Biochemist: The target is a bacterial YqgF/RNase H-like domain-containing protein: MSDNPKKWILAIDPGSDKVGFAVVNYDLSHGEMGIVYLAELHRMFKRLCEVPVETAPQAVVIGNGTAAAIVCRLYNALELELPVRFAEEKNTTYKARARYFADNPPTGFWRLVPIGLQLPARPVDDYAAWLIGEKYLVENKLVEPAQ

The starting nanobody is: EVQLVESGGGLVQPGGSLRLSCAASGRSLSTAQLAWYRQAPGKGRELVAGITSDGSTHYADSVKGRFTISRDNAKNTLYLQMNSLRPEDTAVYYCAAVWNVDDDGVLFPERFFAYWGQGTLVTVSS

This is the structural model for those sequences.
Amino acid sequence: MSDNPKKWILAIDPGSDKVGFAVVNYDLSHGEMGIVYLAELHRMFKRLCEVPVETAPQAVVIGNGTAAAIVCRLYNALELELPVRFAEEKNTTYKARARYFADNPPTGFWRLVPIGLQLPARPVDDYAAWLIGEKYLVENKLVEPAQ
Amino acid sequence: EVQLVESGGGLVQPGGSLRLSCAASGRSLSTAQLAWYRQAPGKGRELVAGITSDGSTHYADSVKGRFTISRDNAKNTLYLQMNSLRPEDTAVYYCAAVWNVDDDGVLFPERFFAYWGQGTLVTVSS
């Protein structure tokens, strides 16, 4: 019996304007995810990372894109103690689109259009962050089955 | 409030030696990645030497064999031992740090360093 999914990472899809984040559990499911502007990033980090050690993420995992340094420096300036790790973010954008459409299937007329010709109704940086977290957990052999 | 303060710069003759120090306050260096950079007049800032969180050292080709980077975690201080100094080593030397990064022995590019000292001038001249 598991009454508390205890291990998770905070995954980050870095950007110079918008930053995707996702709570990614060790069973690869996600908790909270969203998109924040860079100016609000410090509030997100404090809210999710300045918590009791029993509930804190195991790491902050940042995609290794061009904006990773900016996000890393902002995290470092908060003097938080959780380790920062990096993960490959290649091909996460097109996979994020696919997951968005799995959760948000087309309706009405758009059911007749191939998904490859459609754009998501909003940015999918949160789904990209989820994929970054999954990739980190899989590549580091940290995945633990649910329940 | 993390601060890095360099010292040990000065005027030295070619062939001489200097030891630069960078004292950190506000945070322990034990989990940091650290580096020395330098900037000659009219030039861009360039890496001199770095030490990763696991202790791996890295050197620019121009200083390899002459300079040694080290740290003393008990004194919370980064060092650069500079031997066989040349006029082209004349520059302002800066220490830089970033904390809590699992670097796996890889020295990060300059843009990743979150904290910088004010610099110490080294002049190598006859």

All structures and binding outcomes here are computed predictions, not measurements.

Numbering sequentially along each chain, what is the verdict on tyrosine in place of the nanobody's Phe113?

Structural biologist: Detrimental, by prediction. Tyrosine adds a hydroxyl to the ring, but neither version is placed reliably on the target, so contacts cannot explain the drop. The starting design remains the parent sequence, the one each mutant is made from and compared with.

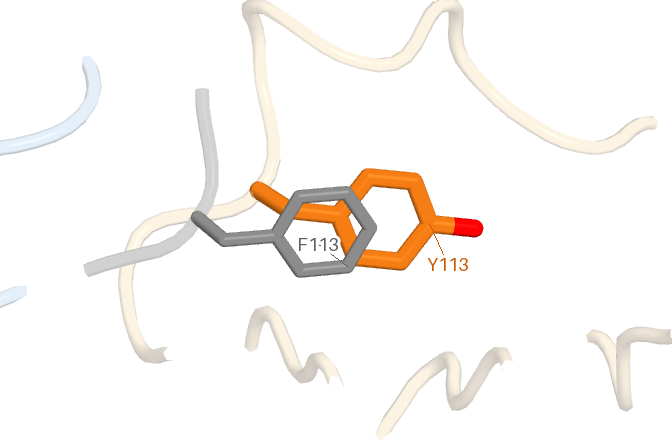
Tyrosine (orange) in place of Phe113 (gray), with no target residue, otherwise blue, near enough to draw. Throughout, dashed lines are the polar contacts of just the one model drawn; the text counts only contacts that most of the models share.

Biochemist: Is binding preserved, improved, or reduced with leucine in place of Phe108?

Structural biologist: Predicted binding is greatly improved. The nanobody now takes up a definite position, with Leu108 in its CDR3 loop against the target's Phe86. A smaller, still hydrophobic side chain may fit better beside that ring. This mutant becomes the parent sequence.

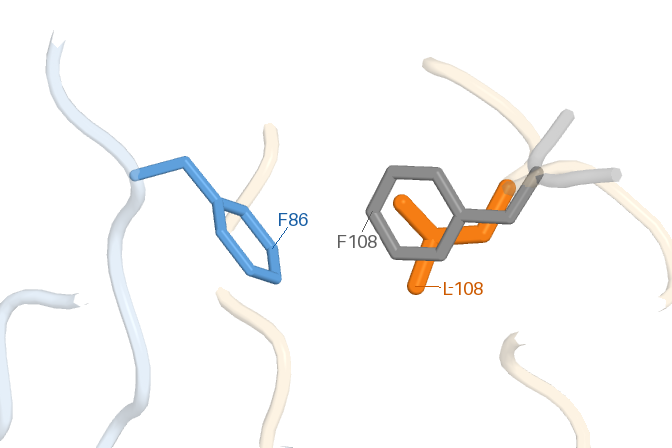
Leucine in place of Phe108, beside target Phe86.

Biochemist: Does tyrosine in place of Val98 raise, lower, or preserve binding?

Structural biologist: It lowers predicted binding sharply. Valine rests against Asn76 on the target's helix, whereas the mutant has no dependable placement. There is probably too little room for a large ring, so valine stays.

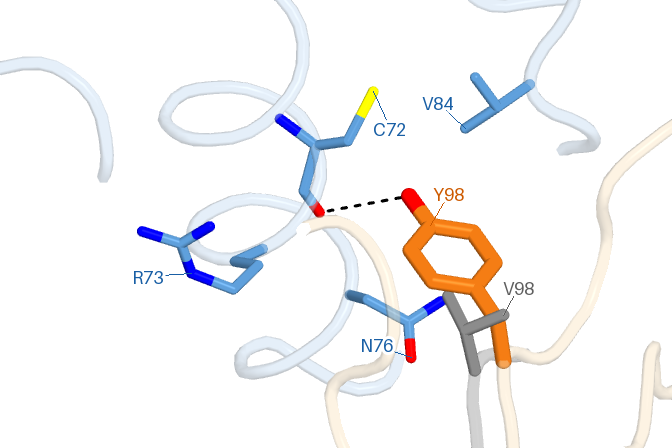
Tyrosine in place of Val98, with target Cys72, Arg73, Asn76 and Val84.

Biochemist: What is the verdict on isoleucine in place of Leu29, glutamate in place of Asp102 and tyrosine in place of Phe113 together?

Structural biologist: Beneficial, as modelled. Glu102 keeps aspartate's salt bridge to target Arg85 and its backbone hydrogen bonds to Val84 and Arg85, and the longer residue also lies against Pro83. Nanobody position 29 makes no consistent contact either way, and position 113 still only grazes target Arg73. The added packing may help, but no single mutation can be credited. All three enter the parent sequence.

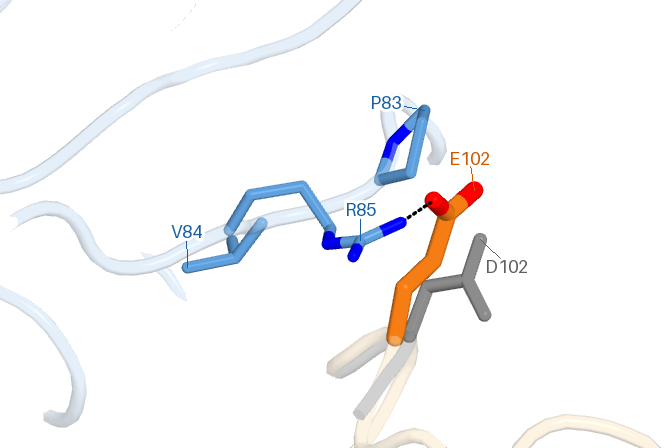
Glutamate in place of Asp102, with target Pro83, Val84 and Arg85.

Biochemist: Is binding preserved, improved, or reduced with serine in place of Asn100, tryptophan in place of Glu102 and lysine in place of Tyr115?

Structural biologist: Roughly preserved, in the prediction. Serine retains most of asparagine's hydrogen bonding to target Leu80, Glu81 and Val84. Tryptophan loses the salt bridge and hydrogen bond to target Arg85 but still covers it and Pro83, while lysine gives up tyrosine's hold on Asn76. The retained packing and backbone pairing may cushion those losses. The parent sequence is unchanged.

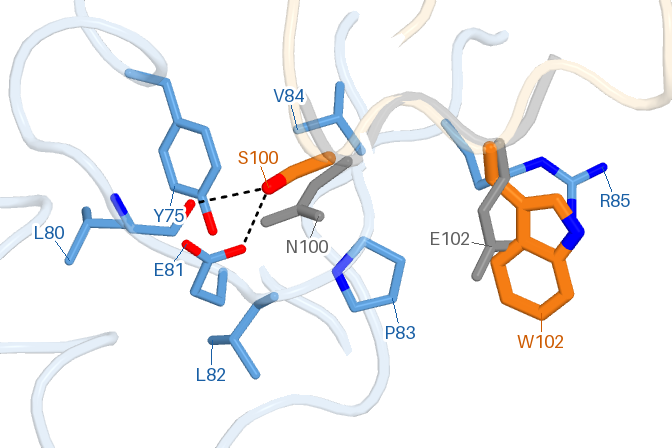
Serine in place of Asn100 and tryptophan in place of Glu102, along target Leu80 to Arg85.

Biochemist: Do glycine in place of Asp54, valine in place of Asn100 and glutamate in place of Asp104 raise, lower, or preserve binding?

Structural biologist: They lower computed binding considerably. Val100 touches target Val84 but lacks asparagine's hydrogen bonds to Leu80, Glu81 and Val84. Glu104 loses aspartate's salt bridge to target Arg85, and position 54 has no stable contact before or after. The nanobody's Val101 gains contact with target Pro83, but its Glu102 no longer pairs with Val84. The loop seems to sit differently, though the blame cannot be apportioned.

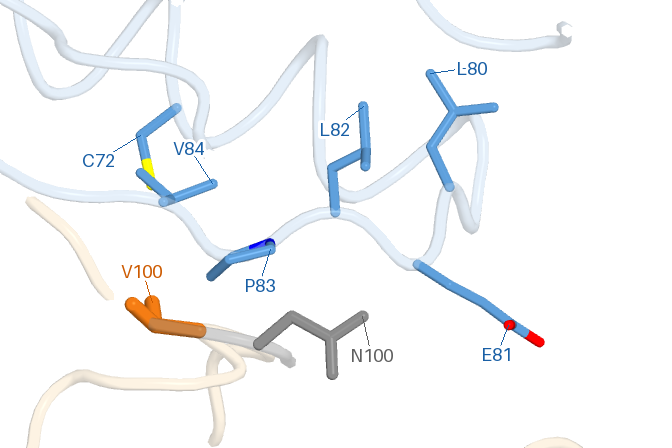
Valine in place of Asn100, with target Cys72 and Leu80 to Val84.

Biochemist: Your verdict on lysine in place of Arg27?

Structural biologist: Predicted to be detrimental. This CDR1 arginine forms a salt bridge with target Glu81, leans on Glu79 and hydrogen-bonds to the backbone of Asn76 and Leu80. Lysine keeps only the salt bridge, and the nanobody's Glu102 also loses its backbone bond to target Arg85. Charge alone apparently cannot replace arginine's broad guanidinium group, which donates hydrogen bonds in several directions.

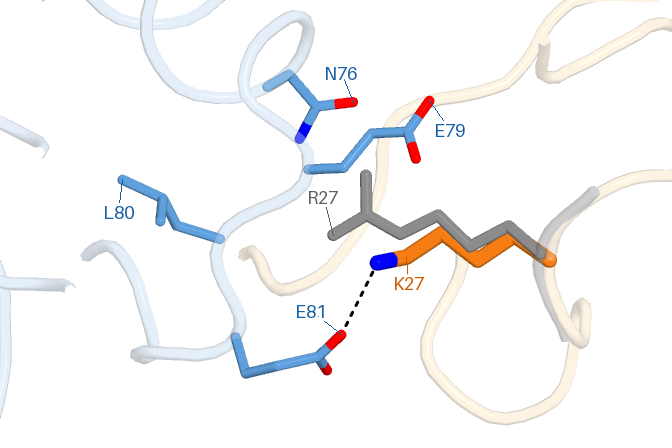
Lysine in place of Arg27, with target Asn76, Glu79, Leu80 and Glu81.

Biochemist: With tryptophan in place of Tyr113, is binding preserved, improved, or reduced?

Structural biologist: It is expected to be about preserved. Either ring just brushes target Arg73, so a larger one presumably has little to gain. The parent sequence keeps tyrosine.

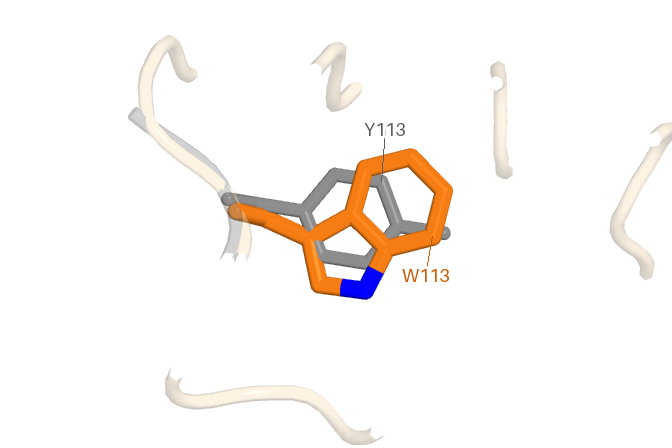
Tryptophan in place of Tyr113, with no target residue close enough to draw.

Biochemist: Does isoleucine in place of Asn100 raise, lower, or preserve binding?

Structural biologist: It lowers modelled binding greatly. Isoleucine rests against target Val84, but the hydrogen bonds to Leu80 and Glu81 disappear, as does the backbone pairing with Val84. Losing the polar contacts and the backbone pairing together is probably what costs so much.

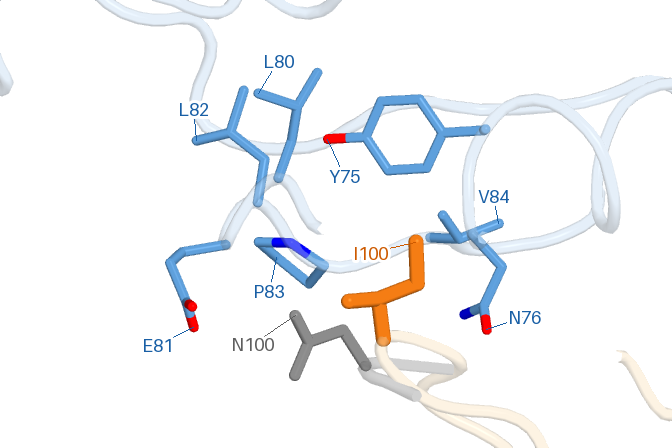
Isoleucine in place of Asn100, with target Tyr75, Asn76 and Leu80 to Val84.

Biochemist: What is the verdict on tyrosine in place of Trp99, valine in place of Asn100 and glutamate in place of Asp104?

Structural biologist: About neutral, by prediction. Position 99 keeps its backbone bond to target Asn76, and position 104 its salt bridge to Arg85. Valine loses the hydrogen bonds to target Leu80 and Glu81, but this time keeps the pairing with Val84 and nestles against Tyr75 and Glu81. That may make it tolerable in this combination, even though the nanobody's Arg27 loses its bond to target Asn76. None of these mutations is carried forward.

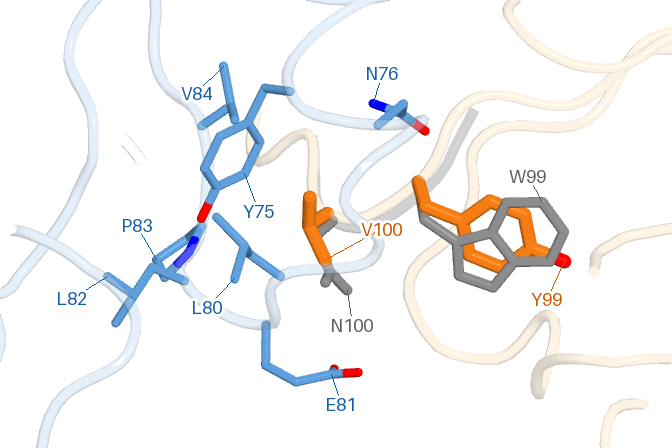
Valine in place of Asn100 and tyrosine in place of Trp99, with target Tyr75, Asn76 and Leu80 to Val84.

Biochemist: Is binding preserved, improved, or reduced with glutamate in place of Phe112?

Structural biologist: Predicted binding is severely reduced. Phenylalanine covers a hydrophobic patch of target Ala68, Ala69, Cys72 and Phe86, and with glutamate no convincing complex emerges. A carboxylate is costly to bury and likely a poor substitute for that ring.

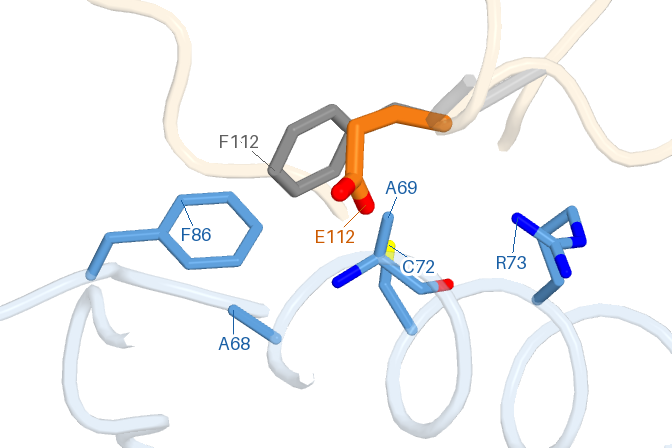
Glutamate in place of Phe112, overlaid on the parent's pose, with target Ala68, Ala69, Cys72 and Phe86.

Biochemist: Do phenylalanine in place of Arg27, tryptophan in place of Asp104 and isoleucine in place of Phe112 raise, lower, or preserve binding?

Structural biologist: They lower expected binding steeply, leaving the nanobody's placement uncertain. The mutations remove the charges that pair with target Glu81 and Arg85, along with the ring over the hydrophobic patch. Any of these losses could contribute.

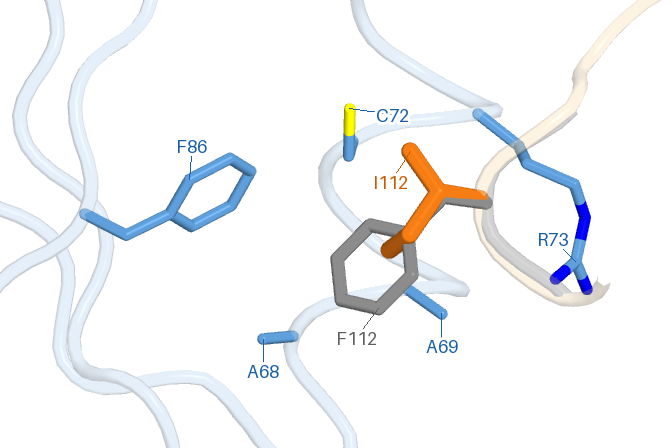
Isoleucine in place of Phe112, overlaid on the parent's pose, with target Ala68, Ala69, Cys72 and Phe86.

Biochemist: And the verdict on phenylalanine in place of Val101?

Structural biologist: Strongly detrimental, as computed. Valine only skims target Cys72, Val84 and Phe86, while phenylalanine presses against them. Yet target Arg85 loses its bond to the nanobody's Glu102 backbone and its salt bridge with Asp104. The extra bulk may push the neighbouring stretch of loop out of position.

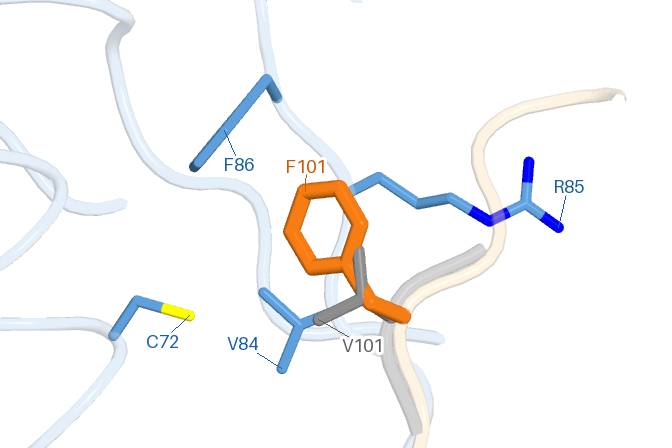
Phenylalanine in place of Val101, with target Cys72, Val84, Arg85 and Phe86.

Biochemist: Is binding preserved, improved, or reduced with aspartate in place of Arg27?

Structural biologist: Greatly reduced, in the prediction, with no trustworthy binding position. Aspartate cannot supply arginine's hydrogen bonds to the target backbone, and it would bring a negative charge near target Glu79 and Glu81, where repulsion is plausible.

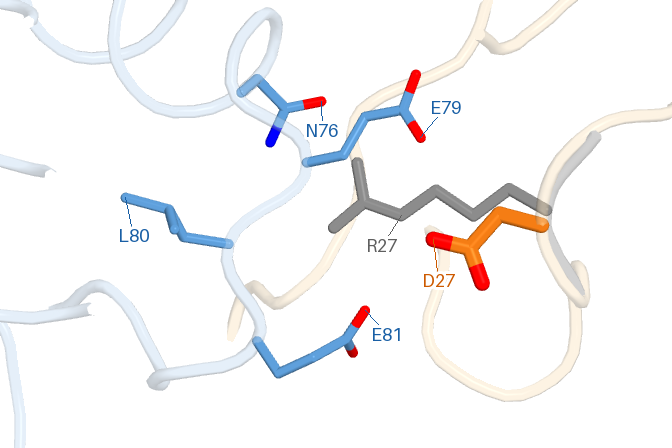
Aspartate in place of Arg27, overlaid on the parent's pose, with target Asn76, Glu79, Leu80 and Glu81.

Biochemist: Do serine in place of Gly26, serine in place of Asp104 and isoleucine in place of Phe112 raise, lower, or preserve binding?

Structural biologist: They lower predicted binding sharply, and the complex is no longer well defined. In the parent sequence, Gly26 hardly reaches target Glu79, Asp104 pairs with target Arg85, and Phe112 spans the hydrophobic patch. Isoleucine may cover that patch poorly, but its effect is not separated from those of the serines.

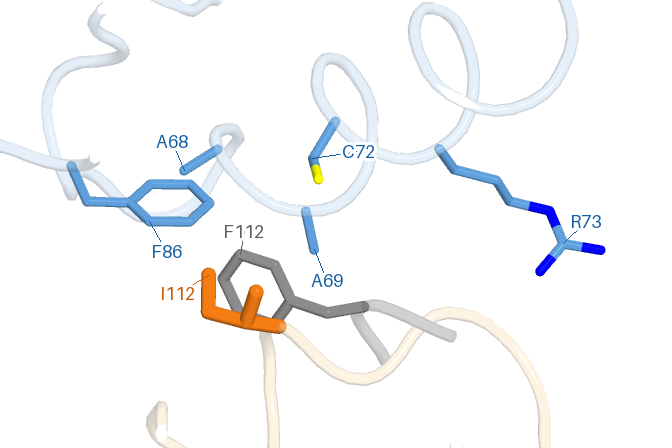
Isoleucine in place of Phe112, with target Ala68, Ala69, Cys72 and Phe86.

Biochemist: What is the verdict on aspartate in place of Pro109?

Structural biologist: Beneficial, as modelled. Neither residue makes lasting contact with the target, so the effect looks indirect. The nanobody's Asn100 gains a backbone bond to target Arg85, its Val101 settles against Val84, and its Asp103 against Phe86. Meanwhile its Glu102 gives up contact with target Pro83 and the backbone bonds to Val84 and Arg85. Removing proline's rigid ring may let CDR3 reseat along the target strand. This mutant becomes the parent sequence.

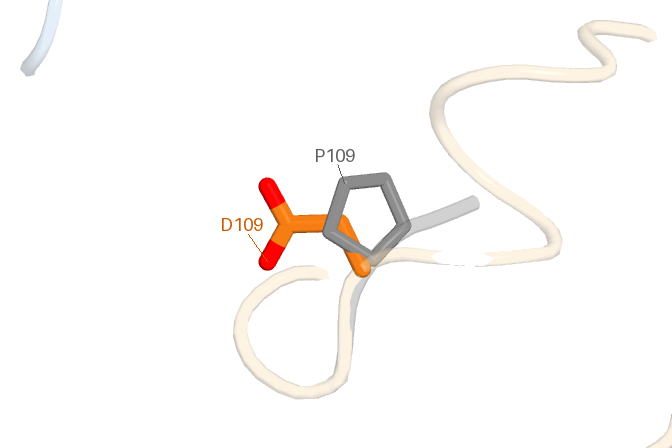
Aspartate in place of Pro109, with no target residue near enough to draw.

Biochemist: Is binding preserved, improved, or reduced with tyrosine in place of Asn100, aspartate in place of Glu102 and isoleucine in place of Arg111?

Structural biologist: Computed binding is much reduced. Tyr100 still pairs with target Val84 and lies against Leu80 and Glu81, but loses the hydrogen bonds to Leu80 and Arg85. Asp102 keeps the salt bridge to target Arg85 and adds backbone pairing with Val84, while Ile111 keeps the backbone bond to target Arg73 and adds contact with Ala69. Elsewhere, the nanobody's Arg27 loses its salt bridge, and its Val101 and Asp103 lose their packing. The losses seem to outweigh the gains, with no single mutation clearly responsible.

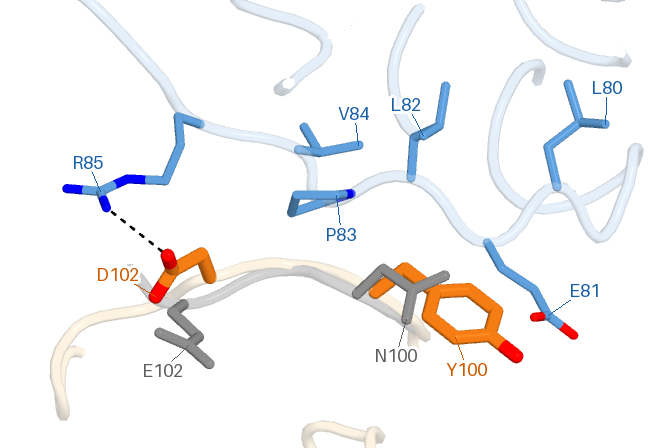
Tyrosine in place of Asn100 and aspartate in place of Glu102, along target Leu80 to Arg85.

Biochemist: In this parent sequence, does tyrosine in place of Val98 raise, lower, or preserve binding?

Structural biologist: It again lowers predicted binding greatly. Tyrosine scarcely meets target Asn76, where valine sits snugly. The nanobody's Val101 gains contact with target Phe86, but its Asn100 loses the backbone bond to Arg85. Crowding remains a reasonable explanation.

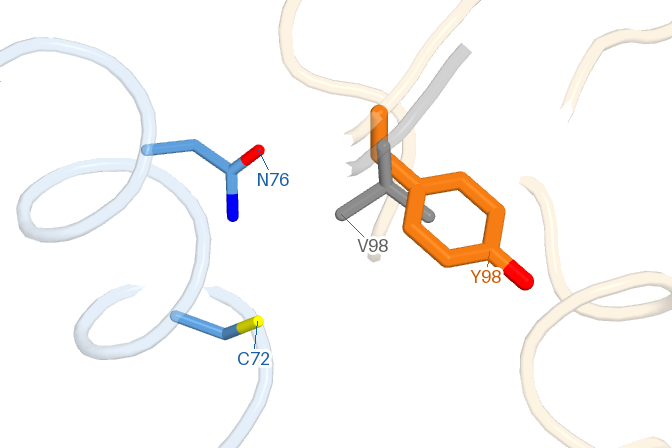
Tyrosine in place of Val98, with target Cys72 and Asn76.

Biochemist: Which design comes out best overall?

Structural biologist: The one carrying Ile29, Glu102, Leu108, Asp109 and Tyr113. It is predicted to bind far better than the start, with a confidently modelled interface: EVQLVESGGGLVQPGGSLRLSCAASGRSISTAQLAWYRQAPGKGRELVAGITSDGSTHYADSVKGRFTISRDNAKNTLYLQMNSLRPEDTAVYYCAAVWNVEDDGVLLDERFYAYWGQGTLVTVSS

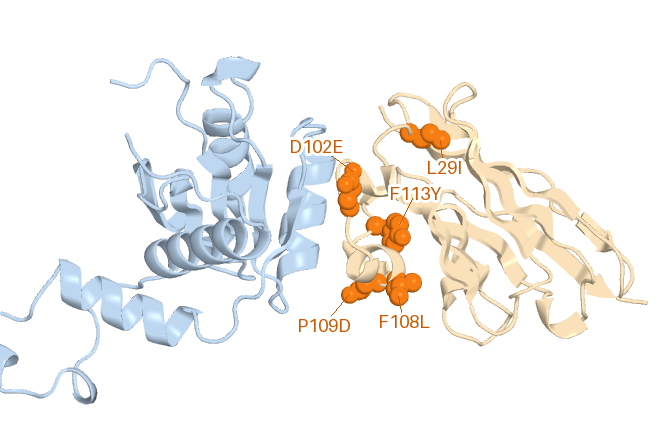
The whole final complex, with the target pale blue, the nanobody pale orange and side chains that differ from the start as orange spheres.

Biochemist: What does this target want from a binder?

Structural biologist: The predictions favor a CDR3 that covers the target's helix and pairs with its strand at Val84. On the nanobody, they favor phenylalanine at 112 for the hydrophobic patch and arginine at 27 for the target's acidic loop and exposed backbone. Compact valines suit 98 and 101. A small polar residue such as asparagine suits 100, where valine is tolerated only in a combination that retains backbone pairing. An acid at 102 complements target Arg85, though that salt bridge appears dispensable. Leucine at 108 and aspartate at 109 help, perhaps by shaping the loop.

The predictions argue against bulky rings at 98 or 101, isoleucine at 100, and negative charge at 27 or 112. At 27, even lysine falls short of arginine.